Scientist: An isoleucine at the start of the first helix offers a hydrophobic foothold on our target, the bacterial Stage VI sporulation protein F.

The target sequence is: MDIKGKIEEIVERVKADKDFSSKFMSDPVKAVESVIGIDLPDAQINALIDGVKAKLTADKAGDMLGSIKKLF

The starting nanobody is: EVQLVESGGGTVQPGGSLRLSCEVSGTTLIIIAMGWDRQAPGKQRELVATIDLFDPPEYADSVKGRFAISRDKDKNTVYLEMNNLKPEDTAVYYCDVRLLDARVMEEERSWGQGTQVTVSS

Structure prediction before any mutation:
Amino acid sequence: MDIKGKIEEIVERVKADKDFSSKFMSDPVKAVESVIGIDLPDAQINALIDGVKAKLTADKAGDMLGSIKKLF
Amino acid sequence: EVQLVESGGGTVQPGGSLRLSCEVSGTTLIIIAMGWDRQAPGKQRELVATIDLFDPPEYADSVKGRFAISRDKDKNTVYLEMNNLKPEDTAVYYCDVRLLDARVMEEERSWGQGTQVTVSS
Repeated sequence: MDIKGKIEEIVERVKADKDFSSKFMSDPVKAVESVIGIDLPDAQINALIDGVKAKLTADKAGDMLGSIKKLF
Repeated sequence: EVQLVESGGGTVQPGGSLRLSCEVSGTTLIIIAMGWDRQAPGKQRELVATIDLFDPPEYADSVKGRFAISRDKDKNTVYLEMNNLKPEDTAVYYCDVRLLDARVMEEERSWGQGTQVTVSS
């Protein structure tokens, strides 16, 4: 298992699993740790959290752009 | 900018031991793998040992059972314990790290400047 696969798993679970999404929003460190299964330093966990948030934001922004084009 | 600071090289007699270390700093990227390459005069650079986040360490066949790689608890420093050193282990040893920018899912690879290990009587 590689770290990229773990990041994708977290992203997909935030999108699809309401309980996991709530956990990620309230305690993202614990949510991330529950998926990756290894201890990482706080700085590296924060970098992973930031990556998940950026991926989720980019997917949302892409969807908004598509919707805006449909209206005009 | 990522910085790799290597230490622990030197000259030892055959059968001796050395411990190399490499500290990674100056980055907010995820350190996904750390390791050591070496290059002897007139030879190609070769992978010696590597450790990543999930899998057990991997070693070149020529060093198995003699060398051990490990990371510290903060996982920003990697060590190479070199035991039962032989003249053929003489080389410049380079810290070798892979970093991940999780926001764009892109990897970067960086090497240290190298530390000399010499095994001679």

Numbering runs sequentially along each chain, without an antibody scheme. How does the binder sit?

Colleague: That isoleucine, target I3, meets CDR1 and CDR2, while CDR3 lies along the same helix. Every structure and outcome here is a computed prediction, plausible but untested by experiment.

Scientist: Take I31F with F54M. In CDR1, I31 hydrogen-bonds through its backbone to target Q44. In CDR2, F54 rests on target D2, I3 and I38.

Colleague: The modelled interaction gets weaker, so the starting nanobody remains the working design. No reliable pose emerges, leaving it unclear whether the added ring or the lost one matters.

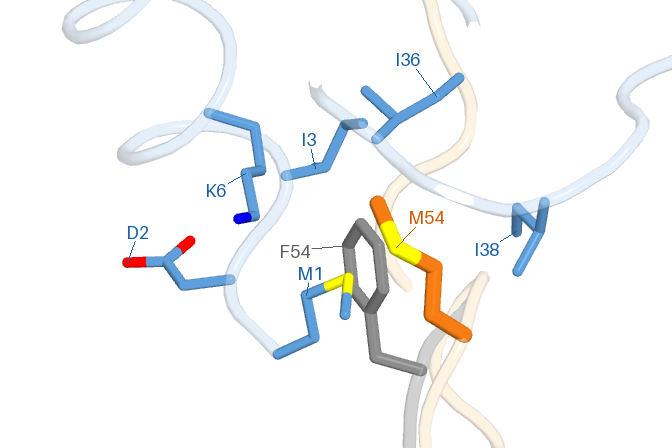
F54M near target D2, I3 and I38, with the old side chain gray, the new one orange and target residues blue. These views use one predicted model apiece and draw its polar contacts as dashes; the text goes by what most predictions agree on, which may be fewer bonds.

Scientist: What about L29R and I30F in CDR1? L29 has no steady contact, and I30 lies against target A47 and L48.

Colleague: Predicted binding is greatly improved, and this becomes the working design. F30 reaches target I3, L40, Q44 and L48, while R29 only grazes Q44 and A47. Binder R103 gains target D50, though I32 and L53 ease off target I3. The ring probably bridges a hydrophobic patch that isoleucine cannot span, but arginine may contribute too.

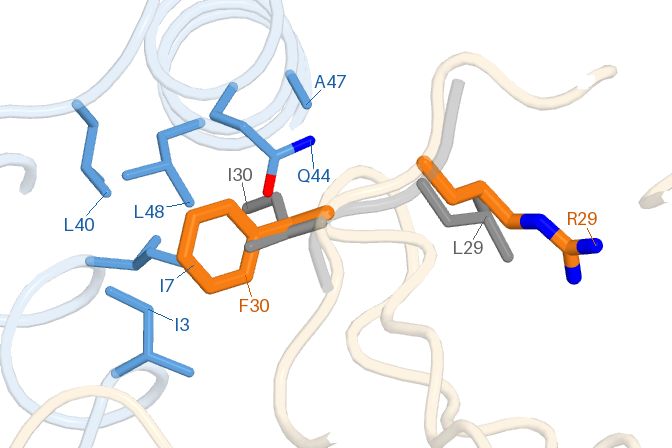
I30F and L29R beside target I3, L40, Q44, A47 and L48.

Scientist: Next, T28I and L100I. T28 in CDR1 brushes target A47, and L100 in CDR3 leans on target K4.

Colleague: The pair is predicted to destabilize the complex severely, with no dependable placement. Isoleucine branches closer to the backbone than leucine and might fit poorly against target K4, though either replacement could be responsible.

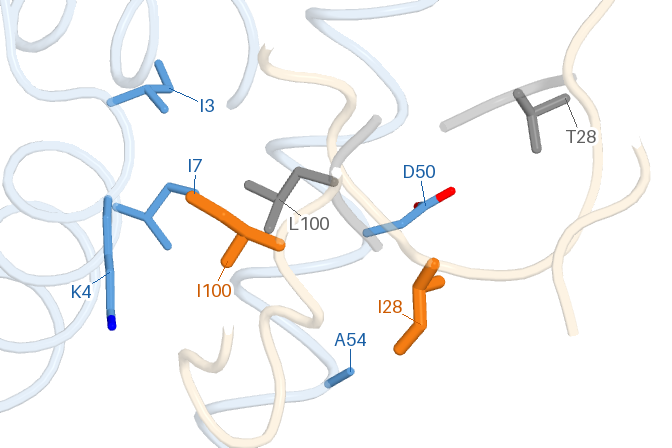
L100I and T28I, with target I3, K4, D50 and A54.

Scientist: And F30W with I31L? F30 covers target I3, L40, Q44 and L48, and I31 has its backbone bond to Q44.

Colleague: Here the modelled interaction gets much weaker, and the binding geometry is uncertain. Tryptophan may be too large for the patch, or leucine may shift the loop.

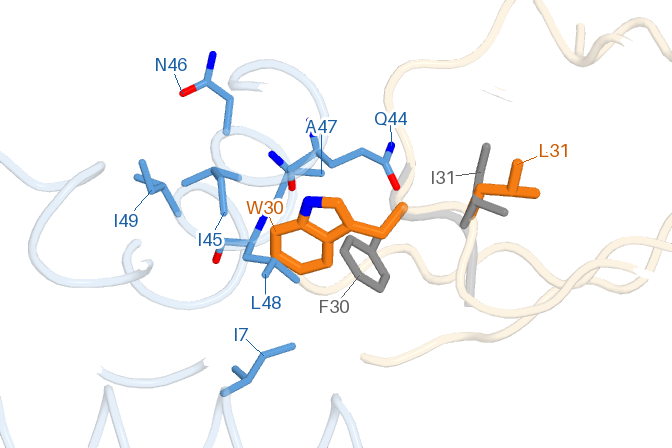
F30W and I31L laid onto the earlier design's pose, near target Q44, A47 and L48.

Scientist: Suppose we combine I32L and F54L. I32 in CDR1 just reaches target I3, while F54 sits on I3 and I38.

Colleague: Predicted binding is sharply reduced, without a trustworthy pose. Both replacements stay hydrophobic, which suggests that shape matters as well.

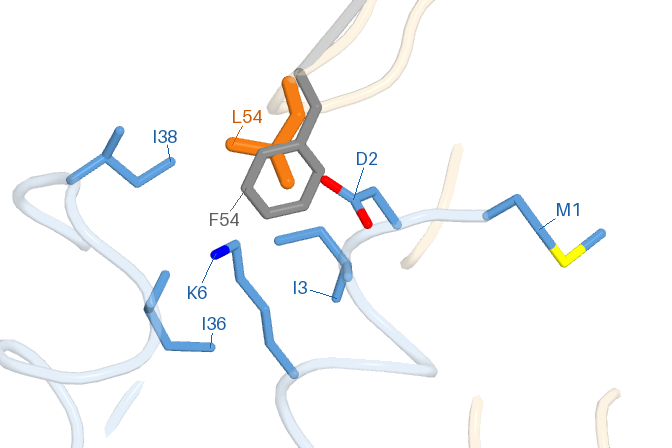
F54L among target D2, I3 and I38.

Scientist: Then F54V with M105I? F54 has those same partners, and M105 in CDR3 lies along target K4 and I7.

Colleague: That is predicted to destabilize the complex, so the working design stands. V54 touches target M1 and I38 but misses I3. I105 keeps target K4 and I7 and adds E8 and K55. Elsewhere, binder F30 loses target L40, and L100 loses K4. The new contacts apparently fail to repay those losses.

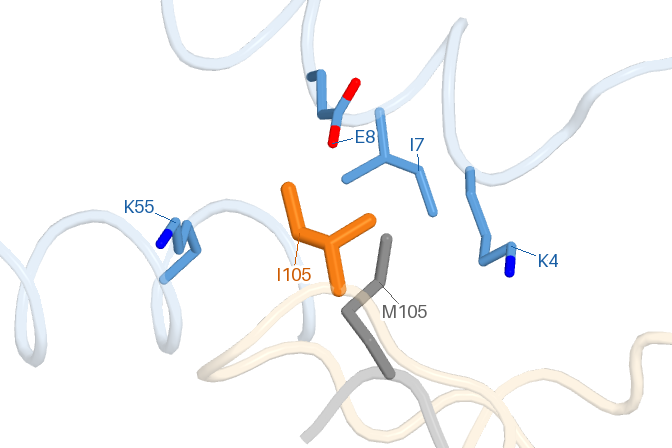
M105I alongside target K4, I7, E8 and K55.

Scientist: How about L53Y and E107W? L53 in CDR2 contacts target I38 and L40. E107 in CDR3 rests against target K4 and forms a salt bridge with it.

Colleague: A large drop in predicted binding follows, and no clear arrangement is found. Tryptophan cannot form that salt bridge, and tyrosine might crowd the target loop, but neither explanation is established.

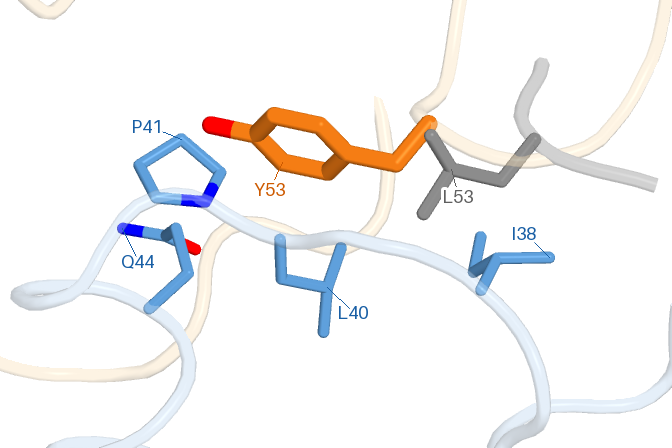
L53Y near target I38, L40, P41 and Q44.

Scientist: Consider I32N with F54Y. I32 still skims target I3, and F54 lies on I3 and I38.

Colleague: These are predicted to stabilize the complex, and both enter the working design. Y54 contacts target D2, I3, K6 and I38 and hydrogen-bonds to the backbone of I36, while N32 hardly engages I3. Binder I31 now presses on target Q44, although E107 loses its salt bridge. Tyrosine plausibly helps by adding a polar anchor while keeping the ring, but its effect isn't isolated.

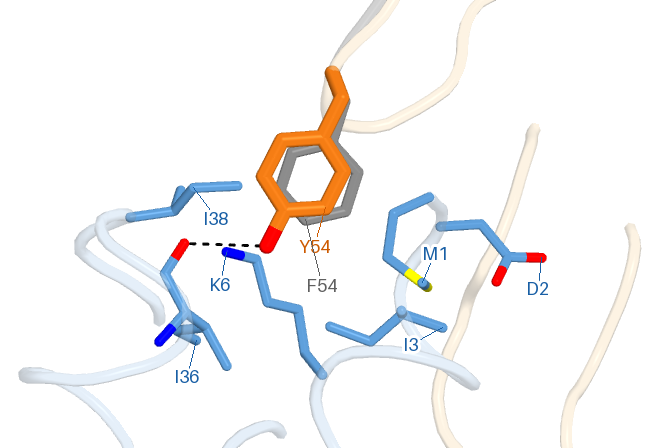
F54Y with target D2, I3, K6, I36 and I38.

Scientist: What happens with F30I and Y54F? F30 spans target I3, L40, Q44 and L48, and Y54 holds the contacts you just described.

Colleague: The modelled interaction gets far weaker, and the binder has no convincing position. Both residues revert at once, so the cost could come from the ring at 30, the hydroxyl at 54, or both.

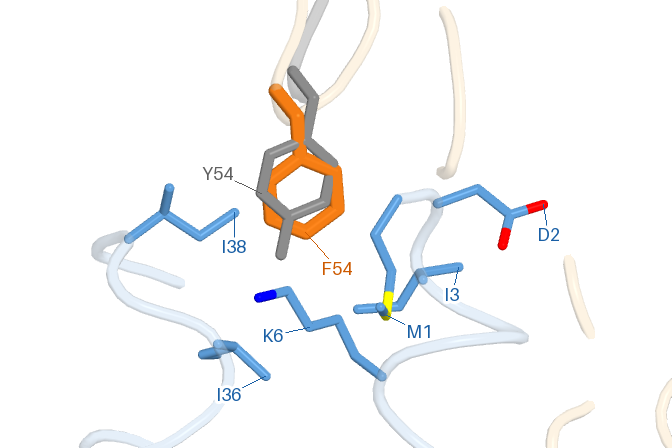
Y54F near target I3, K6, I36 and I38.

Scientist: Now pair Y54F with M105L. Y54 bonds to target I36, and M105 currently touches target K4, I7 and E8.

Colleague: Again, predicted binding is greatly reduced. L105 keeps methionine's partners, whereas F54 retains target D2, I3 and I38 but loses K6 and the I36 bond. That points toward the missing hydroxyl, although binder R29 also loses a backbone bond to target Q44, and R103 leaves D50.

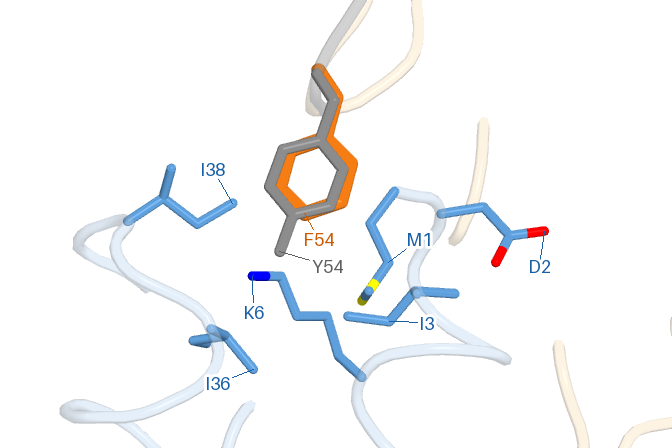
Y54F beside target D2, I3, K6, I36 and I38.

Scientist: And Y54S with L100Q? Y54 lies between target I3 and I38, bonded to I36, and L100 leans on target K4.

Colleague: They are predicted to destabilize the complex badly, leaving the pose unresolved. Serine has a hydroxyl but probably lacks the reach, and glutamine may suit the hydrocarbon stem of target K4 less well than leucine.

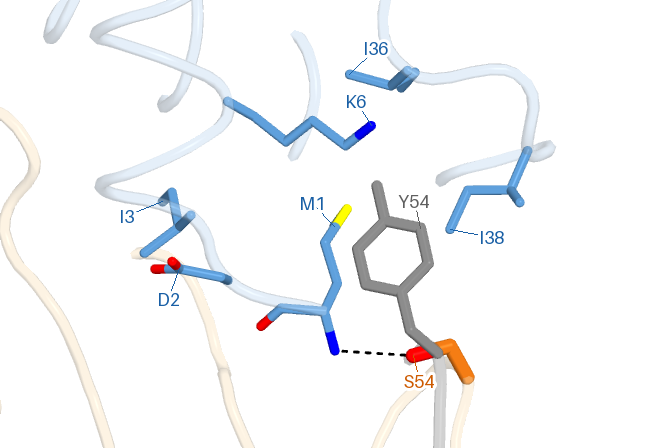
Y54S near target I3, K6, I36 and I38.

Scientist: Let's take T28K and N32G. T28 only brushes target A47, and N32 only brushes target I3.

Colleague: With these, the modelled interaction gets stronger, and both are carried into the working design. K28 remains marginal at target A47, and G32 makes no steady contact. Binder E107 settles back against target K4, while R29 gives up its backbone bond to Q44. The contacts don't explain the gain, though glycine might let CDR1 bend more comfortably.

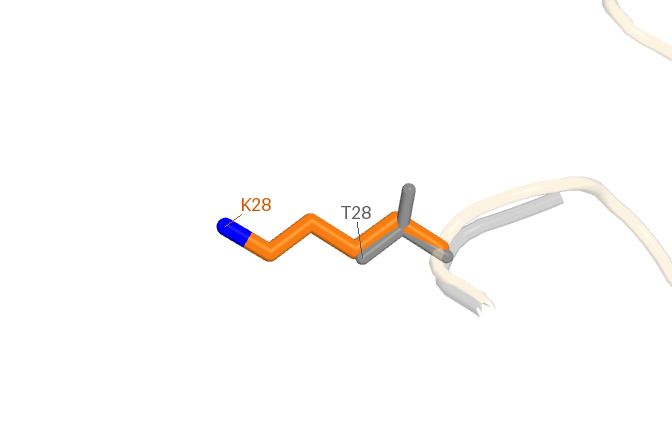
T28K, with no target residue close enough to be drawn.

Scientist: What of R29Q and Y54Q? R29 grazes target Q44 and A47. Y54 contacts target D2, I3, K6 and I38 and bonds to I36.

Colleague: Predicted binding is essentially unchanged, so the working design stays. Q29 grazes the same residues, and Q54 touches target M1 and I38. Binder D52 bonds to the backbone of target M1, and M105 bonds through its own backbone to K4. Framework residue K73 loses target L40 as L53 regains it. This rearrangement may compensate, so tyrosine seems replaceable, at least alongside R29Q.

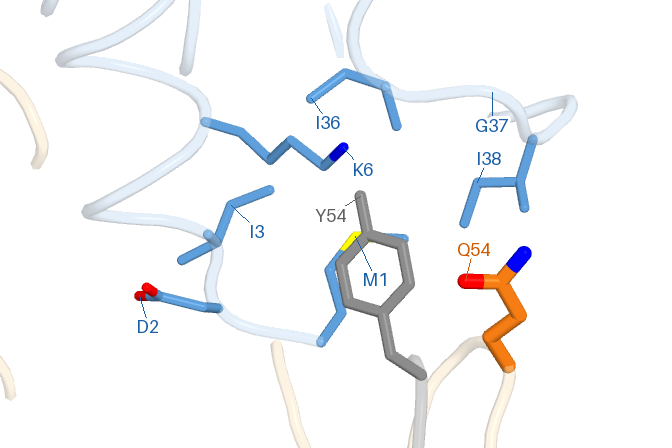
Y54Q with target M1, I3, I36 and I38.

Scientist: Next is L53S with Y54F. L53 rests on target I38, and Y54 shares that partner while bonding to I36.

Colleague: The modelled interaction gets much weaker. S53 scarcely reaches target I38 and L40, while F54 contacts M1, I3, I36 and I38 without the hydrogen bond. Binder D55 and M105 gain bonds to target M1 and K4, which apparently cannot offset losing both leucine's hydrophobic cover and tyrosine's hydroxyl.

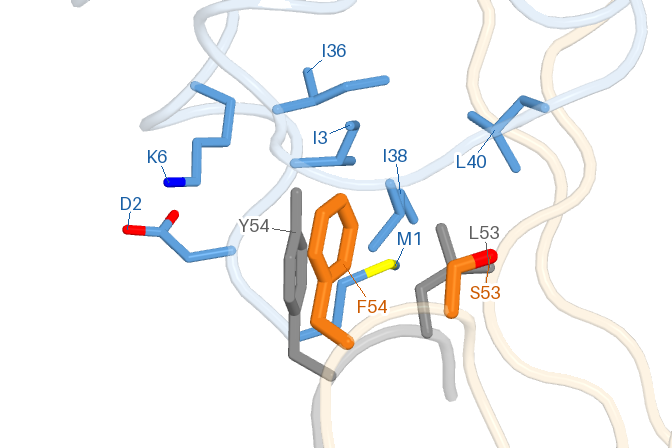
Y54F and L53S near target M1, I3, I36, I38 and L40.

Scientist: And F30T with L53M? F30 covers target I3, L40, Q44 and L48, and L53 meets target I38.

Colleague: Predicted binding is heavily reduced, and no credible pose results. Small, polar threonine would probably leave the hydrophobic patch underfilled, though methionine could share the blame.

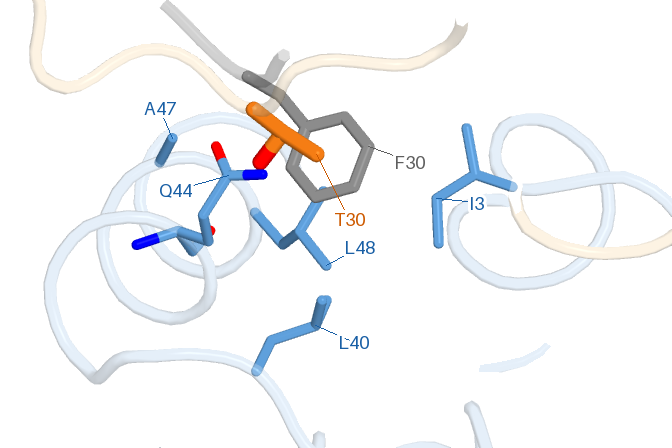
F30T laid onto the earlier design's pose, among target I3, L40, Q44 and L48.

Scientist: How do F30V and M105E fare? F30 sits on that same patch, and M105 runs along target K4, I7 and E8.

Colleague: This design is predicted to destabilize the complex greatly. V30 touches target I3, A47 and L48 but misses L40 and Q44. E105 forms a backbone bond to target K4 and a salt bridge with K55, but gives up methionine's packing, and binder R103 leaves target D50 and A54. The new polar contacts seem a poor trade for the lost nonpolar ones.

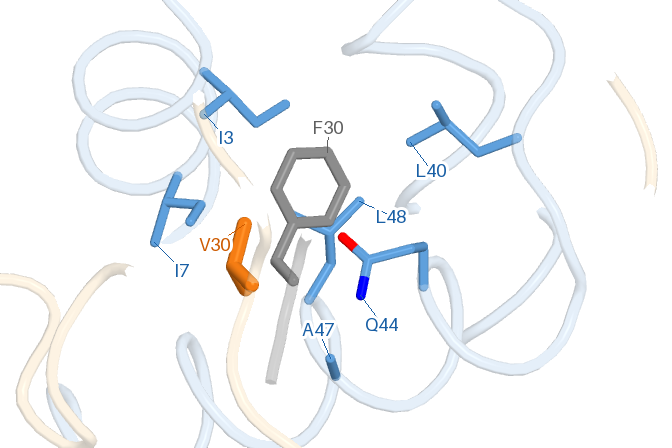
F30V with target I3, L40, Q44, A47 and L48.

Scientist: Which design comes out best overall?

Colleague: The one carrying T28K, L29R, I30F, I32G and F54Y relative to the start. Its predicted binding is greatly improved, and its interface is modelled with confidence.

Its sequence is: EVQLVESGGGTVQPGGSLRLSCEVSGTKRFIGAMGWDRQAPGKQRELVATIDLYDPPEYADSVKGRFAISRDKDKNTVYLEMNNLKPEDTAVYYCDVRLLDARVMEEERSWGQGTQVTVSS

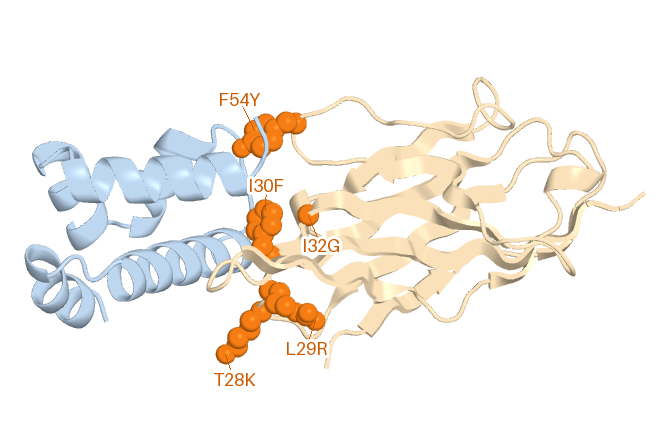
The whole final complex, with the target pale blue, the binder pale orange and side chains that differ from the start as orange spheres.

Scientist: So what does this target want from a binder?

Colleague: The predictions favor phenylalanine at binder position 30, spanning target I3, L40, Q44 and L48, with I31 holding Q44 beside it. At 54 they favor tyrosine, resting on target I3 and I38 and bonding to the backbone of I36, although glutamine is tolerated in one pairing. Leucine at 53 covers target I38. In CDR3, L100 and M105 supply nonpolar contact along the target's first helix, with E107 against target K4 and R103 against D50 and A54. Binder positions 28, 29 and 32 make little direct contact in this design and accept polar residues or glycine.

The predictions disfavor designs with smaller residues or tryptophan at 30, a return to phenylalanine at 54, or aliphatic residues or serine there. Designs altering binder positions 31, 53, 100, 105 or 107 also lose ground. Every replacement comes paired with another, so these preferences remain inferences.